The starting design is a 112-residue nanobody (VHH) directed at a DUF309 domain-containing protein from Nautiliaceae. Structures and the effects of each change are inferred from computation, not measured.

Target sequence: MNEFEKYKQYIINGQYFEAHEVLEEVWQELRKTDDEIQWAYKGLINAAVAMELKKRKRKEEVYKMVWGNFEKYRKFYELSEEIKKTAEFAEKYKPF

Starting design: EVQLVESGGGLVQAGGSLRLSCVASGIDDELEYMAWYRQPPGNERDWVATITPRRTYYADSVKGRFTVSRDNAKNTLYLQMNSLEPEDTATYYCWDRFNQIWGQGTLVTVSS

Folding the sequences together gives this model.
Amino acid sequence: MNEFEKYKQYIINGQYFEAHEVLEEVWQELRKTDDEIQWAYKGLINAAVAMELKKRKRKEEVYKMVWGNFEKYRKFYELSEEIKKTAEFAEKYKPF
Amino acid sequence: EVQLVESGGGLVQAGGSLRLSCVASGIDDELEYMAWYRQPPGNERDWVATITPRRTYYADSVKGRFTVSRDNAKNTLYLQMNSLEPEDTATYYCWDRFNQIWGQGTLVTVSS
């Protein structure tokens, strides 16, 4: 099961911390490169963090701001069909 | 309410060492994702190091010279900085991802 399948499964299970972790490990190496796919990973990570912040009952303004970072990178979700579908999945879990 | 307070900054000569501390208070859960960032004078805030429950990550510019660690009993994040260079001069901030909060920073000045 690849990292995007794990991400989606964790989100289905309400394990948003684990969802962000699975992409974080890949993103930490990507952020050192010029590969623009790093921004797609960062966006999906922020979606999971926003879901987790709501689960932890943080203020709505805080997790709305973090979700805004998911939206900021929207153009990069077109880099592959798998990423595009993962972002569409994440959108269904928008925490507000 | 969560607060992060950095300390340990100061003036140090090139080649020297310094240890920064970041004390967290008001935490209801464990420190899970913490990071150090730095803002050089007149520049944007740059990522330095991240510590997670499983591993640590470093920017290439500091790898091998800086070490991030934590003491969960004291709710304290550390940054050990060795072999300091003038380019390391910056205000250093700690950050907590899942509380979405920054410390106020501690200034490190590295002189030639």
């Amino acid at each position: 099961m690849n990292e995007f399948e794990k991400y989606k499964q964790y989100i289905i299970n309400g394990q948003y911390f684990e969802a962000h972790e699975v992409l974080e490990e890949v993103w930490q190496e990507l952020r050192k490169t010029d590969d623009e796919i790093q921004w797609a990973y960062k966006g999906l990570i922020n979606a999971a963090v926003a879901m987790e912040l709501k689960k932890r009952k943080r203020k709505e303004e805080v997790y709305k701001m973090v979700w805004g970072n998911f939206e900021k990178y929207r153009k990069f979700y077109e880099l592959s069909e798998e990423i595009k579908k993962t972002a569409e999945f994440a959108e269904k879990y928008k925490p507000f | 309410e969560v607060q992060l307070v950095e300390s340990g900054g100061g003036l140090v000569q090139a080649g020297g060492s310094l240890r920064l501390s970041c004390v967290a208070s008001g935490i209801d859960d464990e420190l899970e994702y913490m990071a150090w960032y730095r803002q050089p004078p007149g520049n944007e805030r740059d990522w330095v190091a991240t510590i997670t429950p499983r591993r640590t990550y470093y920017a290439d510019s500091v790898k091998g010279r800086f070490t991030v660690s934590r003491d969960n009993a004291k709710n304290t994040l550390y940054l050990q900085m060795n072999s300091l260079e003038p380019e390391d001069t910056a205000t250093y901030y700690c950050w907590d991802r899942f509380n979405q909060i920054w410390g106020q920073g501690t200034l490190v000045t590295v002189s030639s």

Residues are numbered sequentially along each chain, not by an antibody scheme. The binder sits on a largely helical surface. In CDR3, R97 and F98 lie against target H20 and V49, while N99 hydrogen-bonds to target R58 and Q100 rests on target V62 and V66. CDR1 residues D29 and E32 form salt bridges with target R56, and CDR2 and the framework reach target Q28, R31 and K32.

## Trial 1: Y33F/F98R

Binder Y33 (CDR1) rests on target E24. F98 lies among target F17, H20, V49, E52 and R56, its backbone hydrogen-bonded to R58. The Y33F/F98R variant looks, in prediction, like a far worse binder than the parent sequence. It has no reliable pose. Placing a charge in a partly nonpolar site may be responsible, but the lost hydroxyl could also matter.

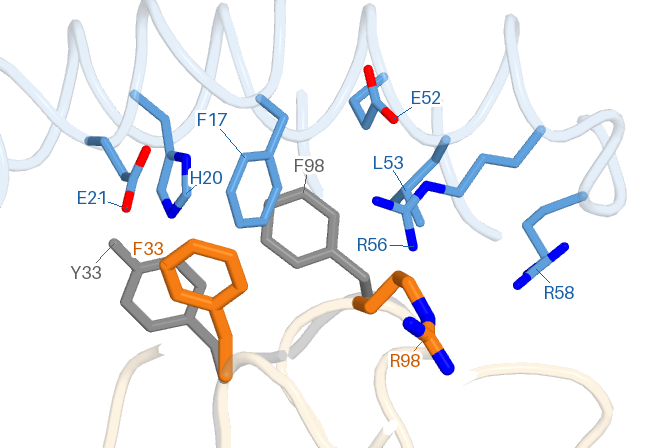
Y33F/F98R laid onto the parent pose near target F17, H20 and R56, with old side chains gray, new ones orange and target residues blue. Dashes in these pictures mark polar contacts in a single prediction; the text counts only contacts that most of the models share.

## Trial 2: Y57G/F98P

Binder Y57 (CDR2) lies against target Q28, and F98 against the patch around target F17 and V49. Together, the changes sharply decrease predicted affinity. The model finds no convincing placement. Each removes an aromatic ring from the interface, and their effects are not separated here.

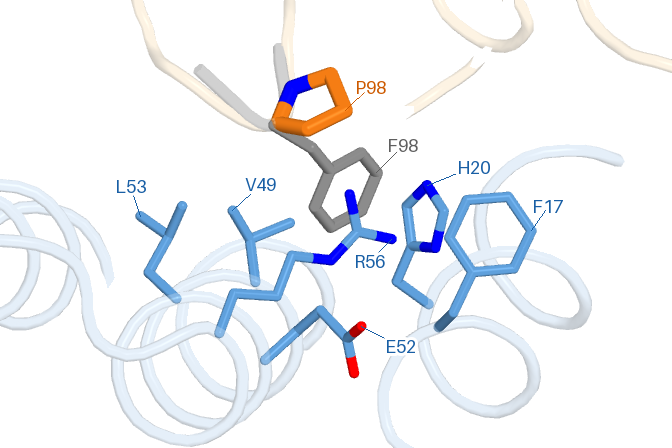
F98P laid onto the parent pose, with target F17, H20, V49 and R56.

## Trial 3: E32L

Binder E32 touches target F17 and pairs with target R56. E32L is likely on par with the parent sequence and is not retained. Leucine keeps the F17 contact without the salt bridge. Elsewhere, gains at target Q28, R31 and K32 may offset the loss of CDR3 hydrogen bonds to target R58 and of binder D60's salt bridge.

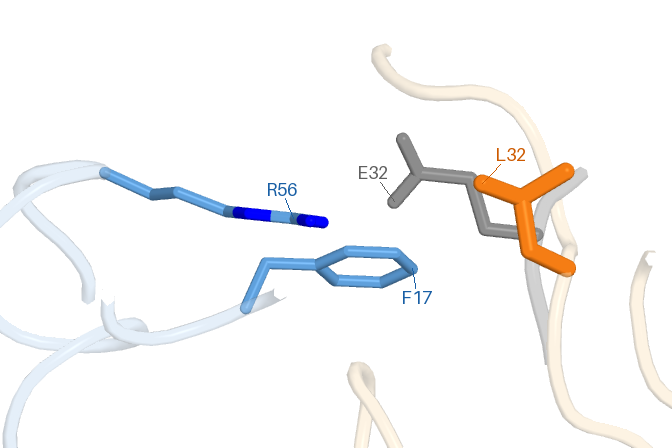
E32L beside target F17 and R56.

## Trial 4: M34Q

Binder M34, in CDR1, makes no steady contact with the target. After M34Q, predicted affinity is higher, and the variant becomes the parent sequence. Glutamine makes no steady contact either, so the interface does not explain the gain.

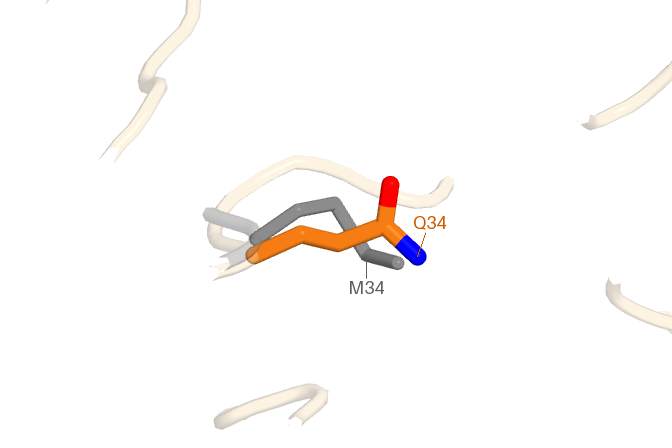
M34Q, with no target residue close enough to draw.

## Trial 5: T50K

Binder T50 (CDR2) only grazes target Q28 and R31. The T50K variant is modelled as a far worse binder than the parent sequence. Lysine reaches target Q28 and forms a salt bridge with E24, so added contacts need not help. It may crowd the interface or compete with binder R97, which already pairs with E24.

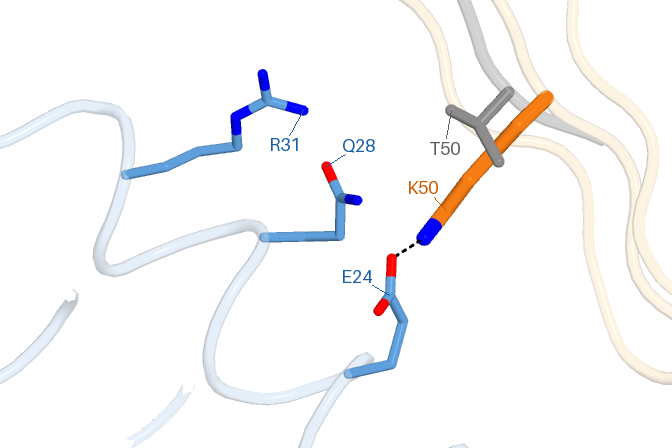
T50K with target E24, Q28 and R31.

## Trial 6: R97K/N99E

Binder R97 hydrogen-bonds to target H20, lies against H20 and V49, and pairs with E24. N99 hydrogen-bonds to target R58. The R97K/N99E change decreases computed affinity. Lysine keeps the packing and salt bridge but loses the H20 hydrogen bond, while glutamate pairs with R58. Either the missing guanidinium group or the longer, charged residue at 99 could account for the decline.

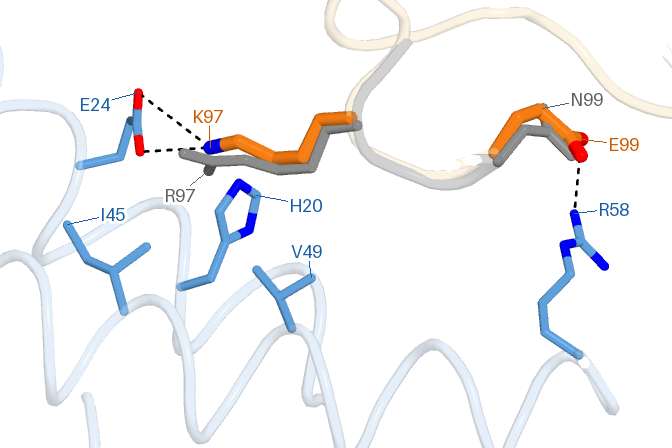
R97K/N99E with target H20, E24, V49 and R58.

## Trial 7: Y58F

Binder Y58 (CDR2) makes marginal contact with target K32. Y58F is expected to bind about as well as the parent sequence, which stays in place. Phenylalanine is equally peripheral, suggesting that the hydroxyl contributes little.

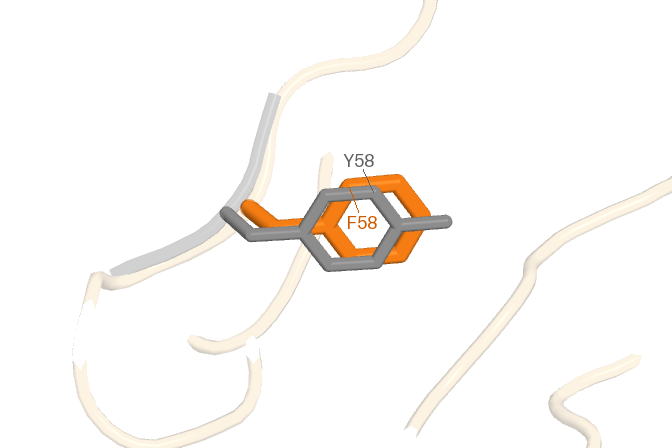
Y58F, with no target residue in drawing range.

## Trial 8: E30I

Binder E30 (CDR1) brushes target R56. After E30I, predicted affinity is about the same, and the change is not kept. Isoleucine also just brushes R56, so a negative charge here appears dispensable.

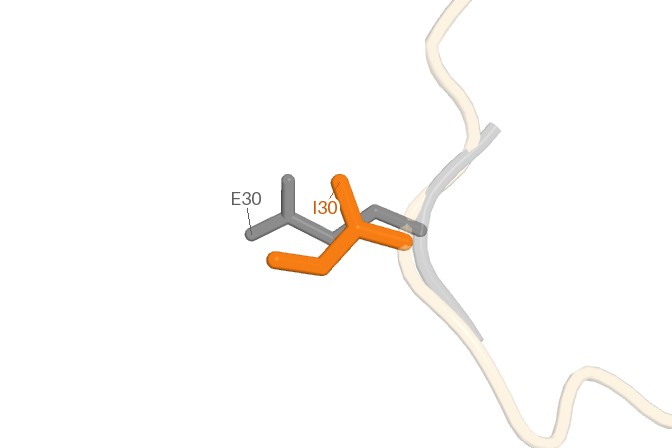
E30I, with no target residue near enough to show.

## Trial 9: F98P

Binder F98 packs among target F17, H20, V49, E52 and R56, and its backbone bonds to R58. The F98P variant is predicted to be a far worse binder than the parent sequence. No dependable pose emerges, so this change, paired in trial 2, is damaging by itself. Proline probably leaves the site underfilled and constrains the CDR3 backbone.

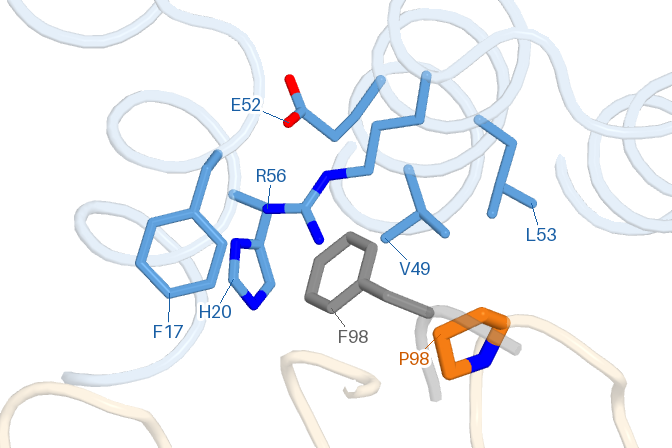
F98P with target F17, H20, V49 and R56.

## Trial 10: Y33N/R97Y

In the current parent sequence, Y33 rests on target E24 and hydrogen-bonds to E24 and Q28, while R97 engages target H20, E24 and V49. The Y33N/R97Y change greatly decreases modelled affinity. The pose is unresolved. Asparagine is shorter than tyrosine, and tyrosine lacks arginine's charge, so either could weaken the hold on E24.

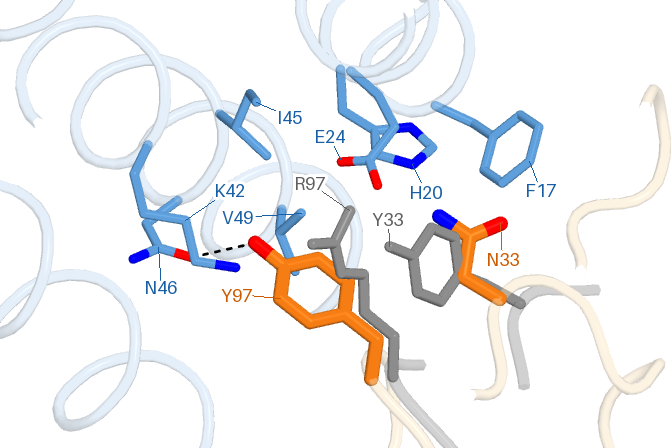
Y33N/R97Y with target H20, E24, I45 and V49.

## Trial 11: N99T

Binder N99 hydrogen-bonds to target R58. N99T is likely a poorer binder than the parent sequence. Threonine only skims target L53, R58 and V62. Although binder Q100 gains contact with target M65, binder D28 and D29 lose salt bridges to target R58 and R56, respectively. The shorter, branched side chain may be unable to hold R58 in place.

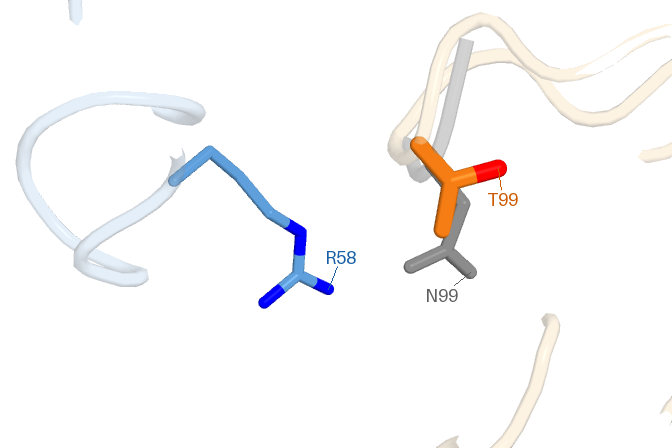
N99T beside target R58.

## Trial 12: E32W/N99D

Binder E32 contacts target F17 and R56, and N99 bonds to target R58. After E32W/N99D, computed affinity is higher, and both changes enter the parent sequence.

Aspartate pairs with R58, while tryptophan only grazes F17. Binder L31 now lies against F17 and bonds through its backbone to R56, and D29 also packs against R56. Binder D28, P53 and R54 lose contacts with target R58, F17 and E25, respectively. CDR1 may have settled more favorably, but this trial alone cannot credit either change.

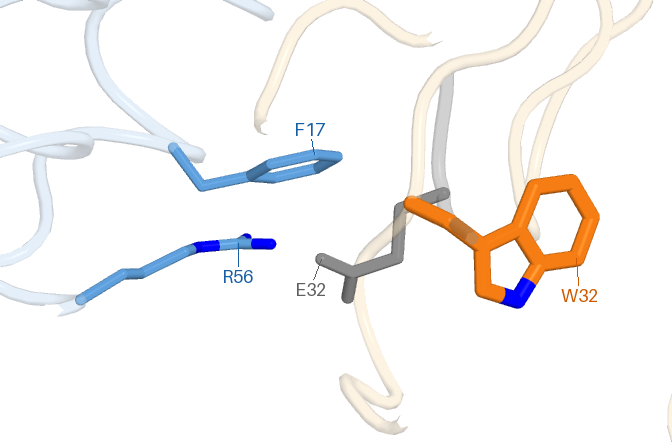
E32W with target F17 and R56.

## Trial 13: Y57D/R97W

Binder Y57 rests on target Q28, and R97 links target H20, E24 and V49. The Y57D/R97W variant looks, by prediction, far worse than the parent sequence. It cannot be placed with confidence. Tryptophan cannot form the E24 salt bridge, and aspartate puts negative charge near an acidic helix; either may contribute.

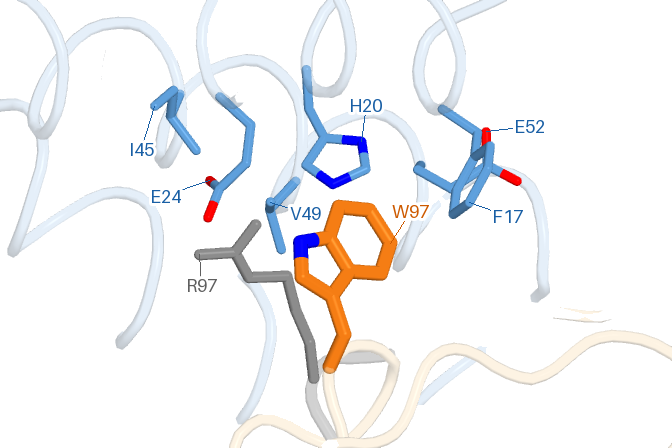
R97W with target H20, E24, I45 and V49.

## Trial 14: Y33K/R54N

Binder Y33 packs against and hydrogen-bonds to target E24, and R54 (CDR2) pairs with target E21. The Y33K/R54N change steeply decreases predicted affinity. Lysine bonds to target H20 and pairs with E21 and E24, while asparagine has no steady contact. Binder R97 loses H20 and V49. As in trial 5, a new lysine may compete with R97, although losing R54 could also be costly.

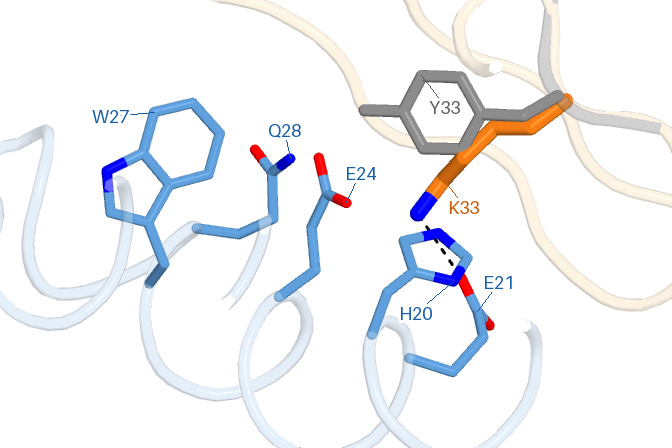
Y33K with target H20, E21, E24 and Q28.

## Trial 15: W32F

Binder W32 lightly touches target F17. W32F is likely a poorer binder than the parent sequence. Phenylalanine touches F17 just as lightly, and binder R55 gains packing against target E25. These contacts do not explain the decline; the larger ring may help shape CDR1.

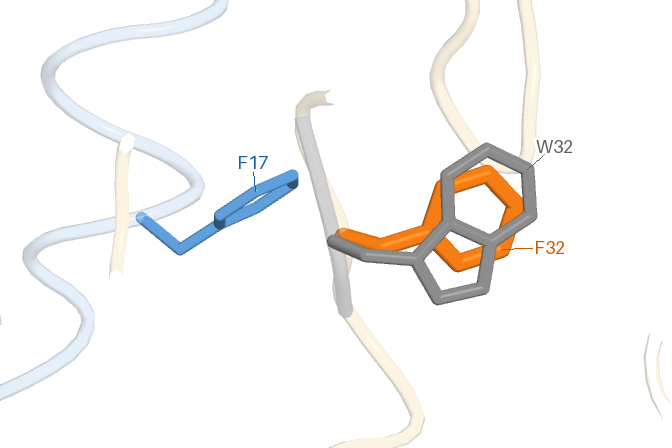
W32F beside target F17.

## Trial 16: L31Y

Binder L31 lies against target F17, its backbone bonded to target R56. After L31Y, expected affinity is essentially unchanged, and leucine stays. Tyrosine preserves both interactions, suggesting room for either bulky side chain.

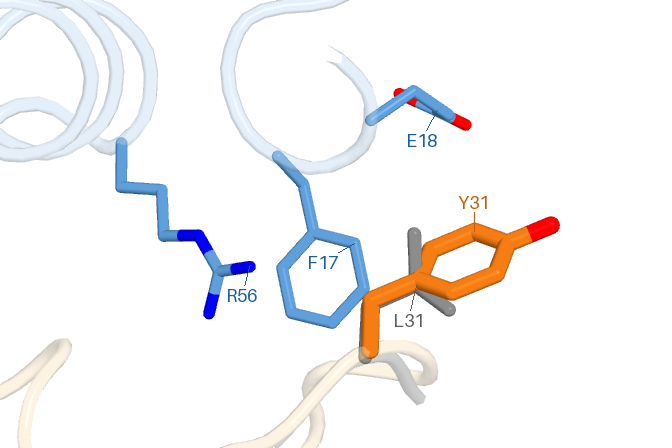
L31Y with target F17, E18 and R56.

## Trial 17: F98W

Binder F98 is surrounded by target F17, H20, V49, E52, L53 and R56, with its backbone bonded to R58. The F98W variant is modelled as a far worse binder than the parent sequence. Tryptophan keeps the same partners, so no lost contact accounts for this. The site may fit phenylalanine too closely to accept a larger ring comfortably.

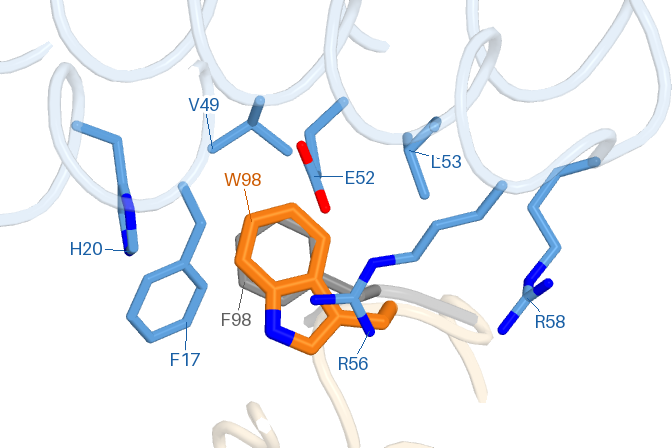
F98W among target F17, H20, V49, L53 and R56.

## Trial 18: D99N

Binder D99 forms a salt bridge with target R58. The D99N change increases predicted affinity and is retained. Asparagine restores the neutral hydrogen bond to R58, while binder D29 loses its packing against target R56. Aspartate may cost more to desolvate than its salt bridge returns. Since this variant differs from the parent of trial 12 only by E32W, that earlier gain can be attributed to tryptophan.

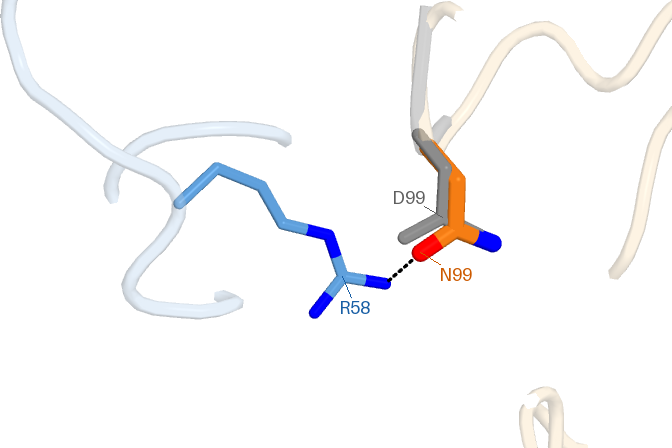
D99N beside target R58.

## Final design

The best design carries E32W/M34Q. It has a confidently modelled interface and is predicted to bind far better than the starting design.

Final sequence: EVQLVESGGGLVQAGGSLRLSCVASGIDDELWYQAWYRQPPGNERDWVATITPRRTYYADSVKGRFTVSRDNAKNTLYLQMNSLEPEDTATYYCWDRFNQIWGQGTLVTVSS

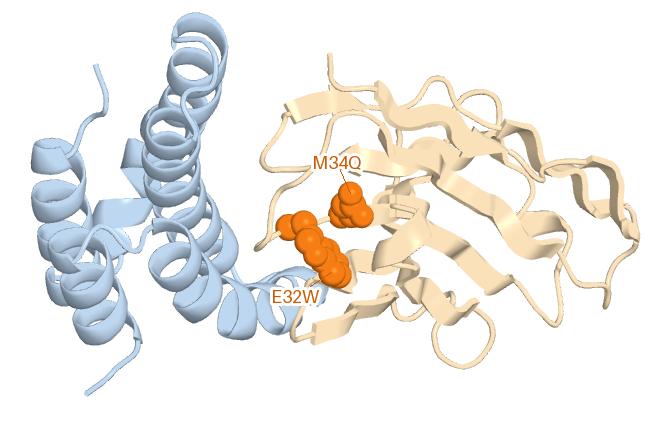
The final complex, with the target pale blue, the binder pale orange and side chains that differ from the start as orange spheres.

The predictions favor a binder anchored by CDR3. Position 98 calls for phenylalanine against target F17, H20, V49 and L53, with proline and tryptophan both strongly disfavored. Position 99 does best with a neutral amide facing target R58, ahead of aspartate or threonine. Arginine at 97, linking target H20 and E24, appears worth preserving, as do Y33, R54 and Y57 along the helix from target E21 to Q28, although these were changed only in pairs.

In CDR1, the predictions favor tryptophan at 32 and glutamine at 34, despite little direct contact, while positions 30 and 31, and 58 in CDR2, tolerate the substitutions tried. They argue against adding lysine near target E24, or assuming that an extra salt bridge makes a better binder.